Mutating a minibinder against LolB

The target was the outer-membrane lipoprotein LolB from Jezberella montanilacus.

Target sequence: MLLAGCAVTEIPAPVSTADFARSGRFAVQSQRFNQNPENSQGGFAWQDRGNTLLLDLISPMGGTLARVSVNSREAVLTRSNGETISATSPDELIQIAIGQNMPVSDLRDWLRGRLSKHAASTVRDLSRDELGHLTGFTQDGWQVNLSKYDGLGPRAIALRRDLAGQQLSIRLIVD

Starting binder sequence: DDDDDGFDWRKNNKQTLEQYFEMFEKEFEAEGVPPGKDIIDAIEQKFARYRKEFRKQFGDDFEDVWEELRREKRR

Co-folded model of the target and the binder:
């Protein structure tokens, strides 16, 4: 597809109409009192077109472990075996897919380095770096840290939540 | 960031790789090991087939953690 550097104008890469796309790796660690830690880790691909979101959780053995798609009406989880599950919230589907809660709806803004639209009355302990980037805050029980910004947003996201005797830690590292 | 909640990528990597090892082990126990191989060799070959993607998804620690796990499994 790359031409040999002649003066021919490159056609823009075919884009699936994604307005915002990131990929990378994730890790989730859950620790319950008196139990062994539970861990999940893999790759992800995130495509957000505003009216739709597509999140792939990716196996090191190839293919998609799970796909969560979100539109204005519903969220749908598709497993590698073809099974589908619908819900009104993508967060519920991530719980089903990897056994842990993840705030997917809020991540739509956090991956862009922005607070959620409903955050104004619920955010605490807000911090920013000298360039004005969000670096930390607490929202809805989540302790959030954002760092290693590039031109699109943070490339390192750390989430922590202590709830009902469970300590949950989530890490996203963006390519 | 790691200091705030004690999260440890290396520890998480090792535990997750152990889970994949166990998954492959169960798969070979159910389906049989290829002729001419013991089960550990078959599992190692499965990891080798996907090594590039494992390195990508597990990061810089992958090779060290994998070598540690290999040694533990072979005793």
């Amino acid at each position: 597809m790359l031409l040999a550097g002649c003066a021919v104008t490159e056609i823009p890469a075919p884009v699936s109409t994604a307005d915002f796309a990131r990929s990378g790796r994730f890790a989730v660690q859950s620790q319950r009192f008196n139990q062994n830690p539970e861990n999940s880790q893999g790759g992800f691909a995130w495509q957000d077109r505003g009216n739709t979101l597509l999140l792939d959780l990716i196996s090191p053995m190839g293919g998609t472990l799970a796909r969560v798609s979100v539109n204005s009406r519903e969220a749908v989880l598709t497993r590698s075996n073809g099974e589908t599950i619908s819900a009104t919230s993508p967060d519920e589907l991530i719980q089903i897919a990897i056994g842990q809660n993840m705030p997917v709806s809020d991540l739509r803004d956090w991956l862009r380095g922005r607070l959620s639209k409903h955050a104004a009355s619920t955010v605490r302990d807000l911090s920013r770096d000298e360039l004005g980037h969000l670096t930390g805050f607490t929202q809805d029980g989540w302790q959030v840290n954002l760092s290693k910004y590039d031109g699109l947003g943070p490339r390192a996201i750390a989430l922590r939540r202590d709830l009902a005797g469970q300590q949950l830690s989530i890490r996203l590292i963006v390519d | 960031d790691d200091d705030d909640d004690g999260f440890d990528w290396r520890k998480n990597n090792k535990q997750t790789l152990e889970q994949y090892f166990e998954m492959f082990e169960k798969e070979f126990e159910a389906e049989g090991v290829p002729p001419g191989k013991d089960i550990i060799d078959a599992i190692e070959q499965k990891f080798a087939r996907y090594r590039k993607e494992f390195r990508k998804q597990f990061g810089d620690d992958f090779e060290d953690v994998w070598e540690e796990l290999r040694r533990e499994k072979r005793r």

All structures and binding effects described here were predicted by computation, not measured in experiments.

We began with the starting binder as the template and the mutations D5T and F54L. Loop residue D5 touched LolB's R160, hydrogen-bonded to S169 and formed a salt bridge with R171, while F54, in helix 2, met target P60. Computed binding went down. T5 kept only a hydrogen bond to R171, and L54 touched target P60 and M61. Losing either the charge pair or the aromatic ring could have been responsible.

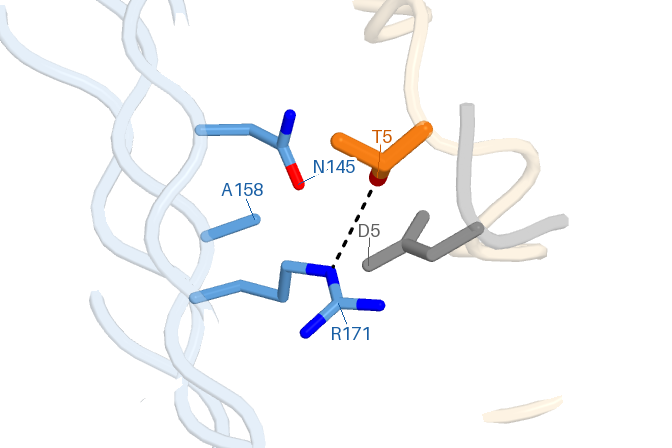
D5T near target N145, A158 and R171, with the old binder overlaid on the new pose, the old side chain gray, the new one orange and target residues blue. Throughout, dashed lines are the polar contacts of just the one model drawn; the text follows the consensus of the predictions, so the two can differ.

Next came Y20A, in helix 1, where the tyrosine lay against target P60 and M61. This mutant was a poorer predicted binder. Alanine only grazed M61, suggesting that it was too short to cover this hydrophobic loop.

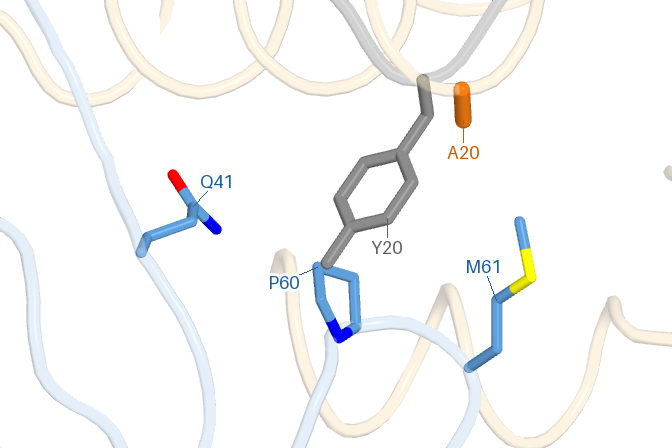
Y20A beside target Q41, P60 and M61.

F7A changed a binder loop residue that rested on LolB's A27, Q29, S169 and R171. Predicted affinity was far lower. No reliable pose emerged, so the ring's role as an anchor on these strands could only be inferred.

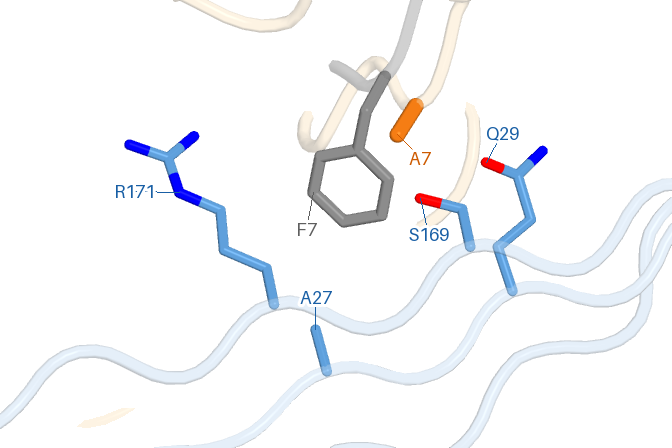
F7A with target A27, Q29, S169 and R171.

F24R and E53D altered a helix 1 contact with target M61 and a helix 2 contact with target P60, respectively. The pair badly underperformed in silico. The binder could not be placed with confidence. A charge beside methionine may have been costly, but so may the shorter acid.

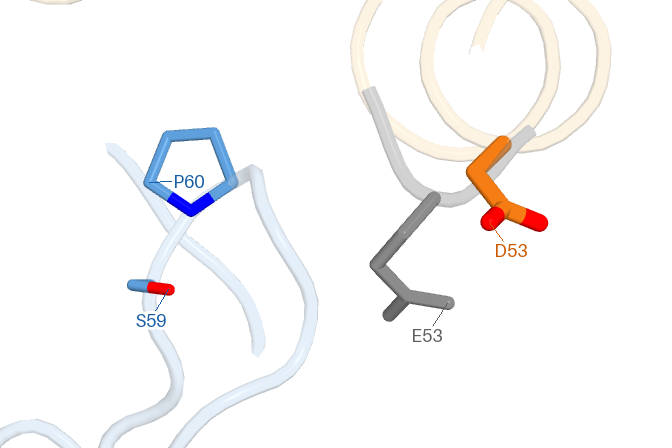
E53D near target S59 and P60.

Then came N12F and F58L. In helix 1, N12 touched target N39 and hydrogen-bonded to Q41; in helix 2, F58 leaned on that same glutamine and bonded to target R25 through its backbone. The modelled interface improved, and this mutant became the template. F12 spread across LolB's A27, V28, Q29, N39 and Q41, while L58 preserved the old contacts. Broader coverage of the strands may have helped, though neither mutation was tested alone.

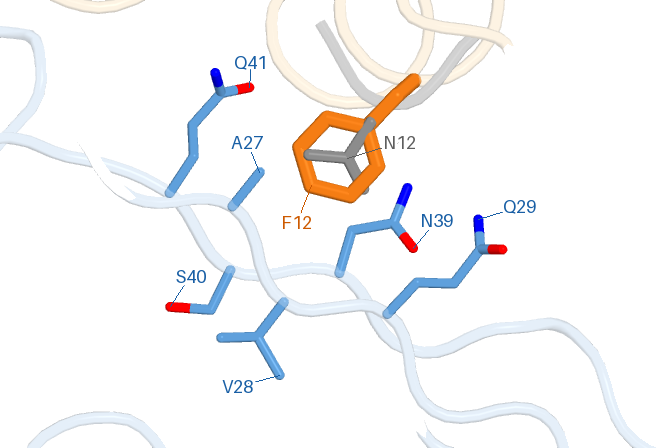
N12F among target A27, V28, Q29, N39, S40 and Q41.

Q15N and Q57L replaced two glutamines. Q15, in helix 1, hydrogen-bonded to target N39; Q57, in helix 2, touched target G42 and P60 and bonded to the G43 backbone. Computed binding fell sharply. N15 scarcely reached N39, and L57 kept the packing but traded the G43 bond for one from its own backbone to target R25. Losing two side-chain hydrogen bonds together was a plausible cause.

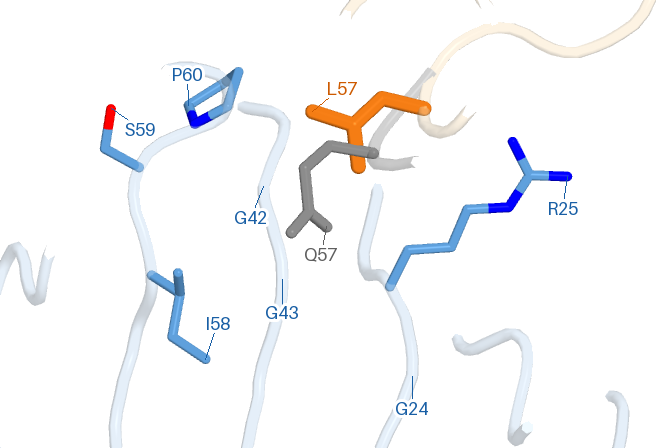
Q57L with target R25, G42, G43 and P60.

The next mutant combined Q19L, at a helix 1 residue that brushed target N39, with E53L, where glutamate now lay against target M61 and G62. It was a much poorer predicted binder. L19 remained marginal and L53 kept only M61, small contact changes that did not explain so large a loss.

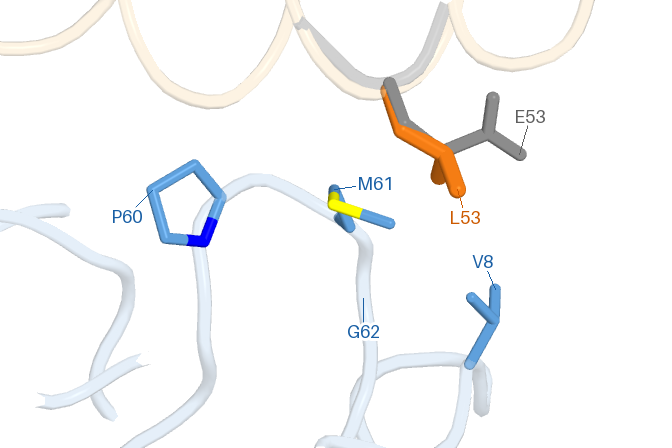
E53L near target P60, M61 and G62, with the old binder overlaid on the new pose.

D3E changed a loop residue with no stable partner, and L58F restored phenylalanine where leucine met target R25 and Q41. Predicted affinity was lower. E3 hardly reached target K148, F58 added target P60, and binder T16 switched its hydrogen bond from Q41 to target N39. The larger ring may have shifted the fit, although D3E could also have contributed.

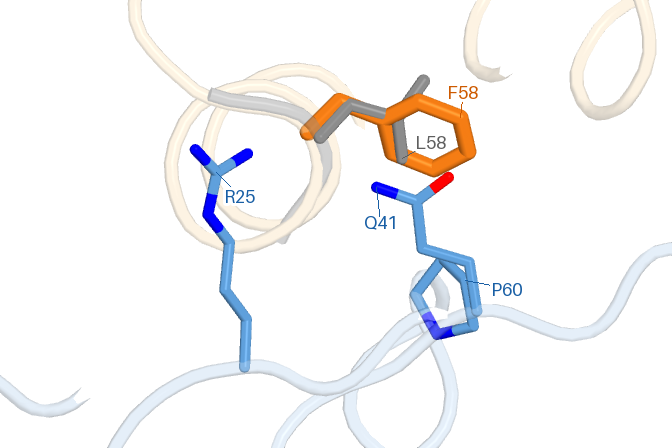
L58F beside target R25, Q41 and P60.

K56Y replaced a helix 2 lysine that just skimmed target R25. The modelled interface deteriorated. Tyrosine settled against R25 and hydrogen-bonded to target D175, but binder L58 lost its backbone bond to R25. The added contacts apparently did not repay that disturbance or the loss of lysine's charge.

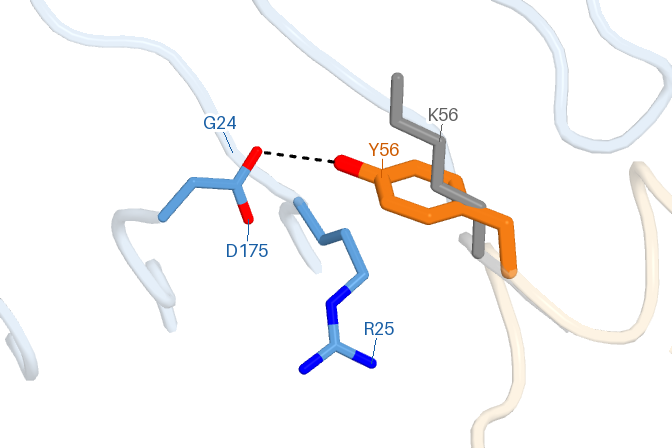
K56Y with target G24, R25 and D175.

F12Y and Y20W enlarged two binder rings, the first lying across the target's strands and the second against its P60 and M61. Computed binding went down steeply. Y12 kept its packing and added hydrogen bonds, including to the backbones of target V28 and S40, while W20 lost M61. Poorer coverage of the loop, or the cost of stripping water from the new hydroxyl, may have outweighed those bonds.

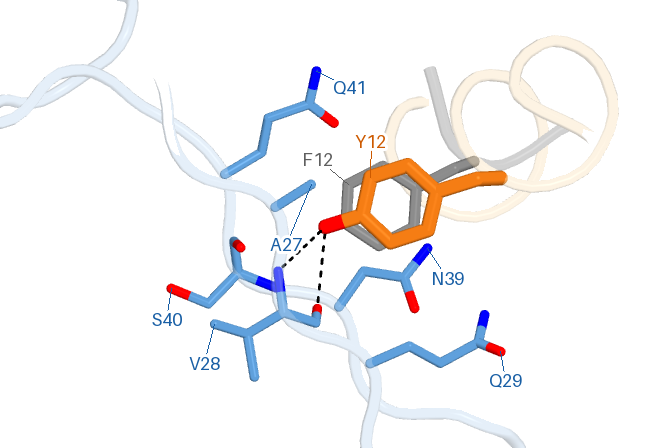
F12Y among target A27, V28, Q29, N39, S40 and Q41.

D3L and L58A revisited the unengaged loop aspartate and the leucine beside target R25 and Q41. This mutant underperformed in silico by a wide margin. L3 found LolB's A156, A158 and R171, but A58 nearly lost both partners, and binder Q57 no longer bonded to target G43. Alanine was probably too small to support this end of helix 2.

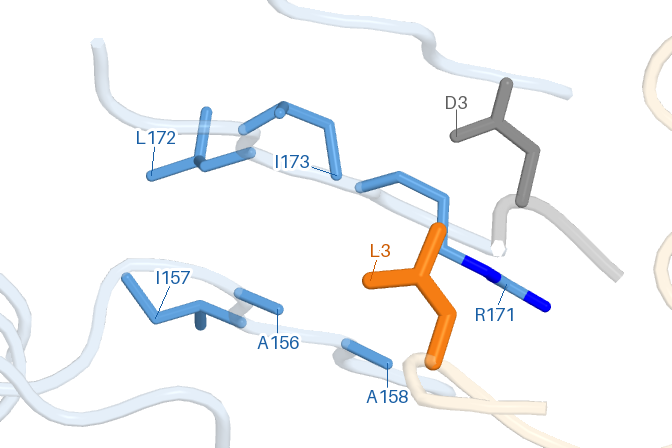
D3L near target A156, A158 and R171.

N13T changed a helix 1 residue hydrogen-bonded to target Q41, and V65A a helix 3 residue without a lasting target contact. Predicted affinity was higher, and both mutations entered the template. T13 kept the bond and A65 stayed off the interface, while binder Q57 gained contact with target I58 and lost its bond to G43. These contacts offered no clear explanation for the gain.

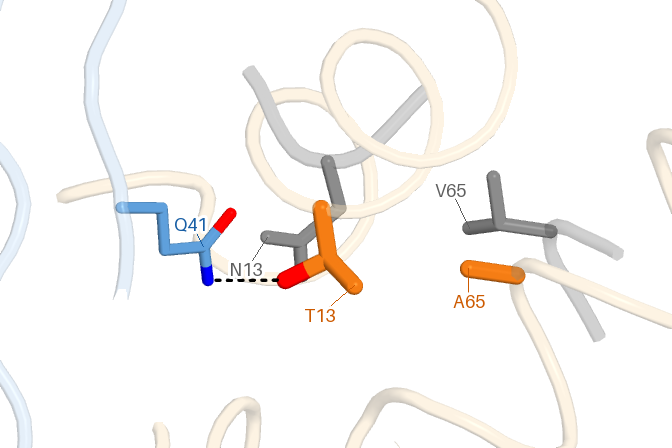
N13T and V65A, shown with target Q41.

F12N and M23F followed, both in helix 1. F12 spanned the target's strands around A27 and Q41, whereas M23 only brushed target M61. Computed binding was essentially unchanged, and the template stayed. N12 hydrogen-bonded to target N39 and Q41, F23 found no consistent partner, and binder D5 and F7 regained contacts. Polar bonds may have substituted for the ring's packing, though F23 could have masked a difference.

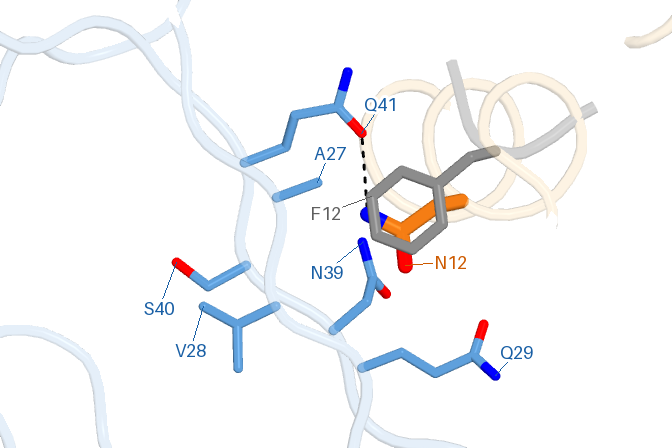
F12N with target A27, V28, Q29, N39, S40 and Q41.

Q57N removed one methylene from the side chain lying against LolB's I58, S59 and P60. The mutant outperformed the template in silico and replaced it. N57 touched target G43 and P60 and hydrogen-bonded to the S59 backbone. Here the credit belonged to a single mutation, probably because the shorter side chain placed its amide better against the target's main chain.

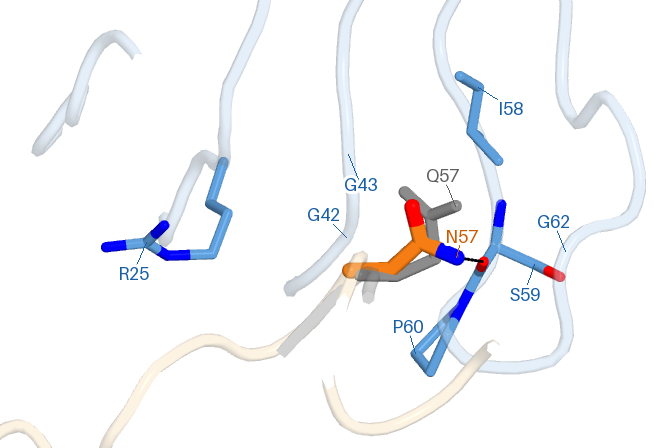
Q57N beside target G43, I58, S59 and P60.

F7G removed the ring resting on target A27 and R171, while N57L replaced the amide bonded to target S59. Predicted affinity dropped far below the template's. No trustworthy pose was found. The loss echoed the earlier F7A and Q57L mutants, so both changes may have hurt.

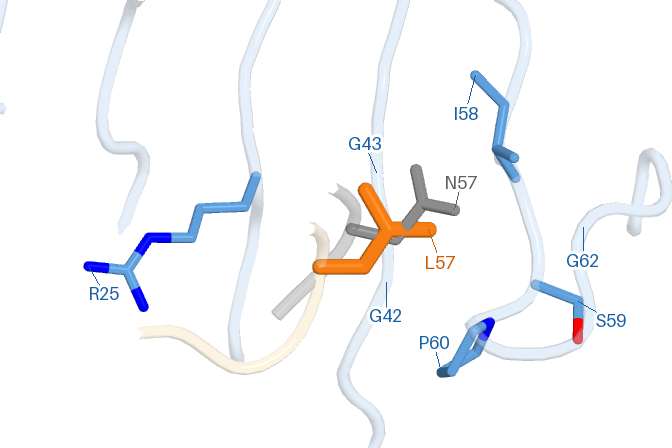
N57L near target G43, I58, S59 and P60.

F12Y was also paired with E53F. F12 covered target A27, V28, Q29, N39 and Q41, and E53 touched target M61 and G62. The result was a poorer predicted binder. Y12 retained only Q29 and N39, whereas F53 kept both partners. The hydroxyl may have displaced the ring in this mutant, or glutamate's charge may have mattered.

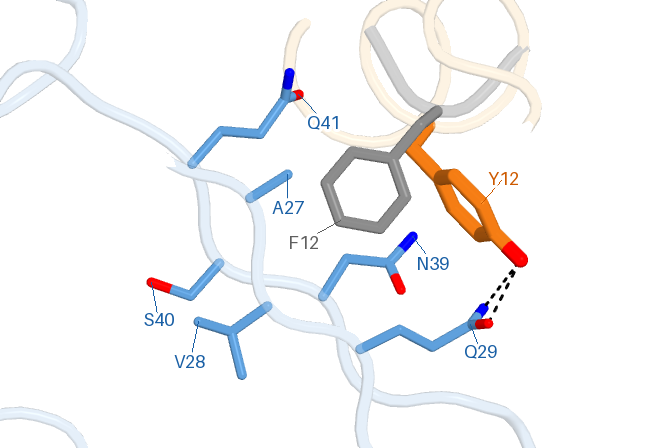
F12Y against target A27, V28, Q29, N39, S40 and Q41.

The best design overall was therefore the template carrying N12F, N13T, Q57N, F58L and V65A. It was a far better predicted binder than the start, with a confidently modelled interface.

Final binder sequence: DDDDDGFDWRKFTKQTLEQYFEMFEKEFEAEGVPPGKDIIDAIEQKFARYRKEFRKNLGDDFEDAWEELRREKRR

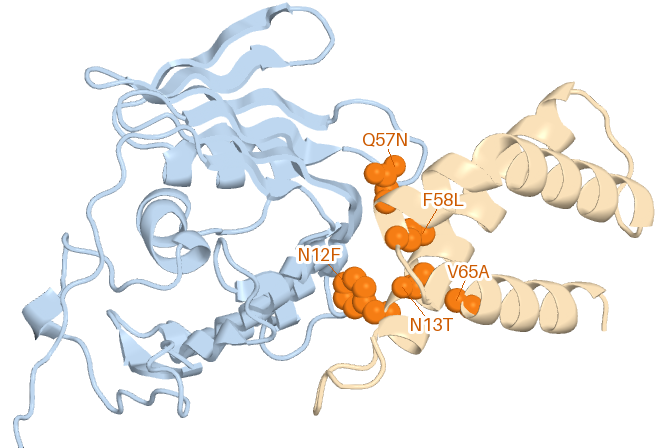
The whole final complex, with LolB pale blue, the binder pale orange and side chains that differ from the start as orange spheres.

Taken together, the predictions favored a binder covering two patches of LolB. On the strands, the binder's aromatic F7 and W9 lay over target A27 and R171, with F12 nearby, although asparagine at 12 did about as well alongside M23F. The binder's polar T13, Q15 and T16 supplied hydrogen bonds to target Q41 and N39. Around the target's P60 and M61 loop, the favored design kept aromatic Y20, F24, Y50 and F54, with glutamate at 53, a short amide at 57 to meet the target's backbone, and a medium-sized hydrophobic leucine at 58. Binder W9, T16 and Y50 were never varied, so their roles rested on contacts alone.

The predictions argued most directly against trimming the binder's rings at 7 and 20 or placing tyrosine at 56. Less certainly, because the mutations came in pairs, they disfavored tyrosine at 12, arginine at 24, replacing E53, leucine at 57 and alanine at 58. They rewarded side chains of suitable length and polarity, and extra contacts alone were often not enough to raise computed binding.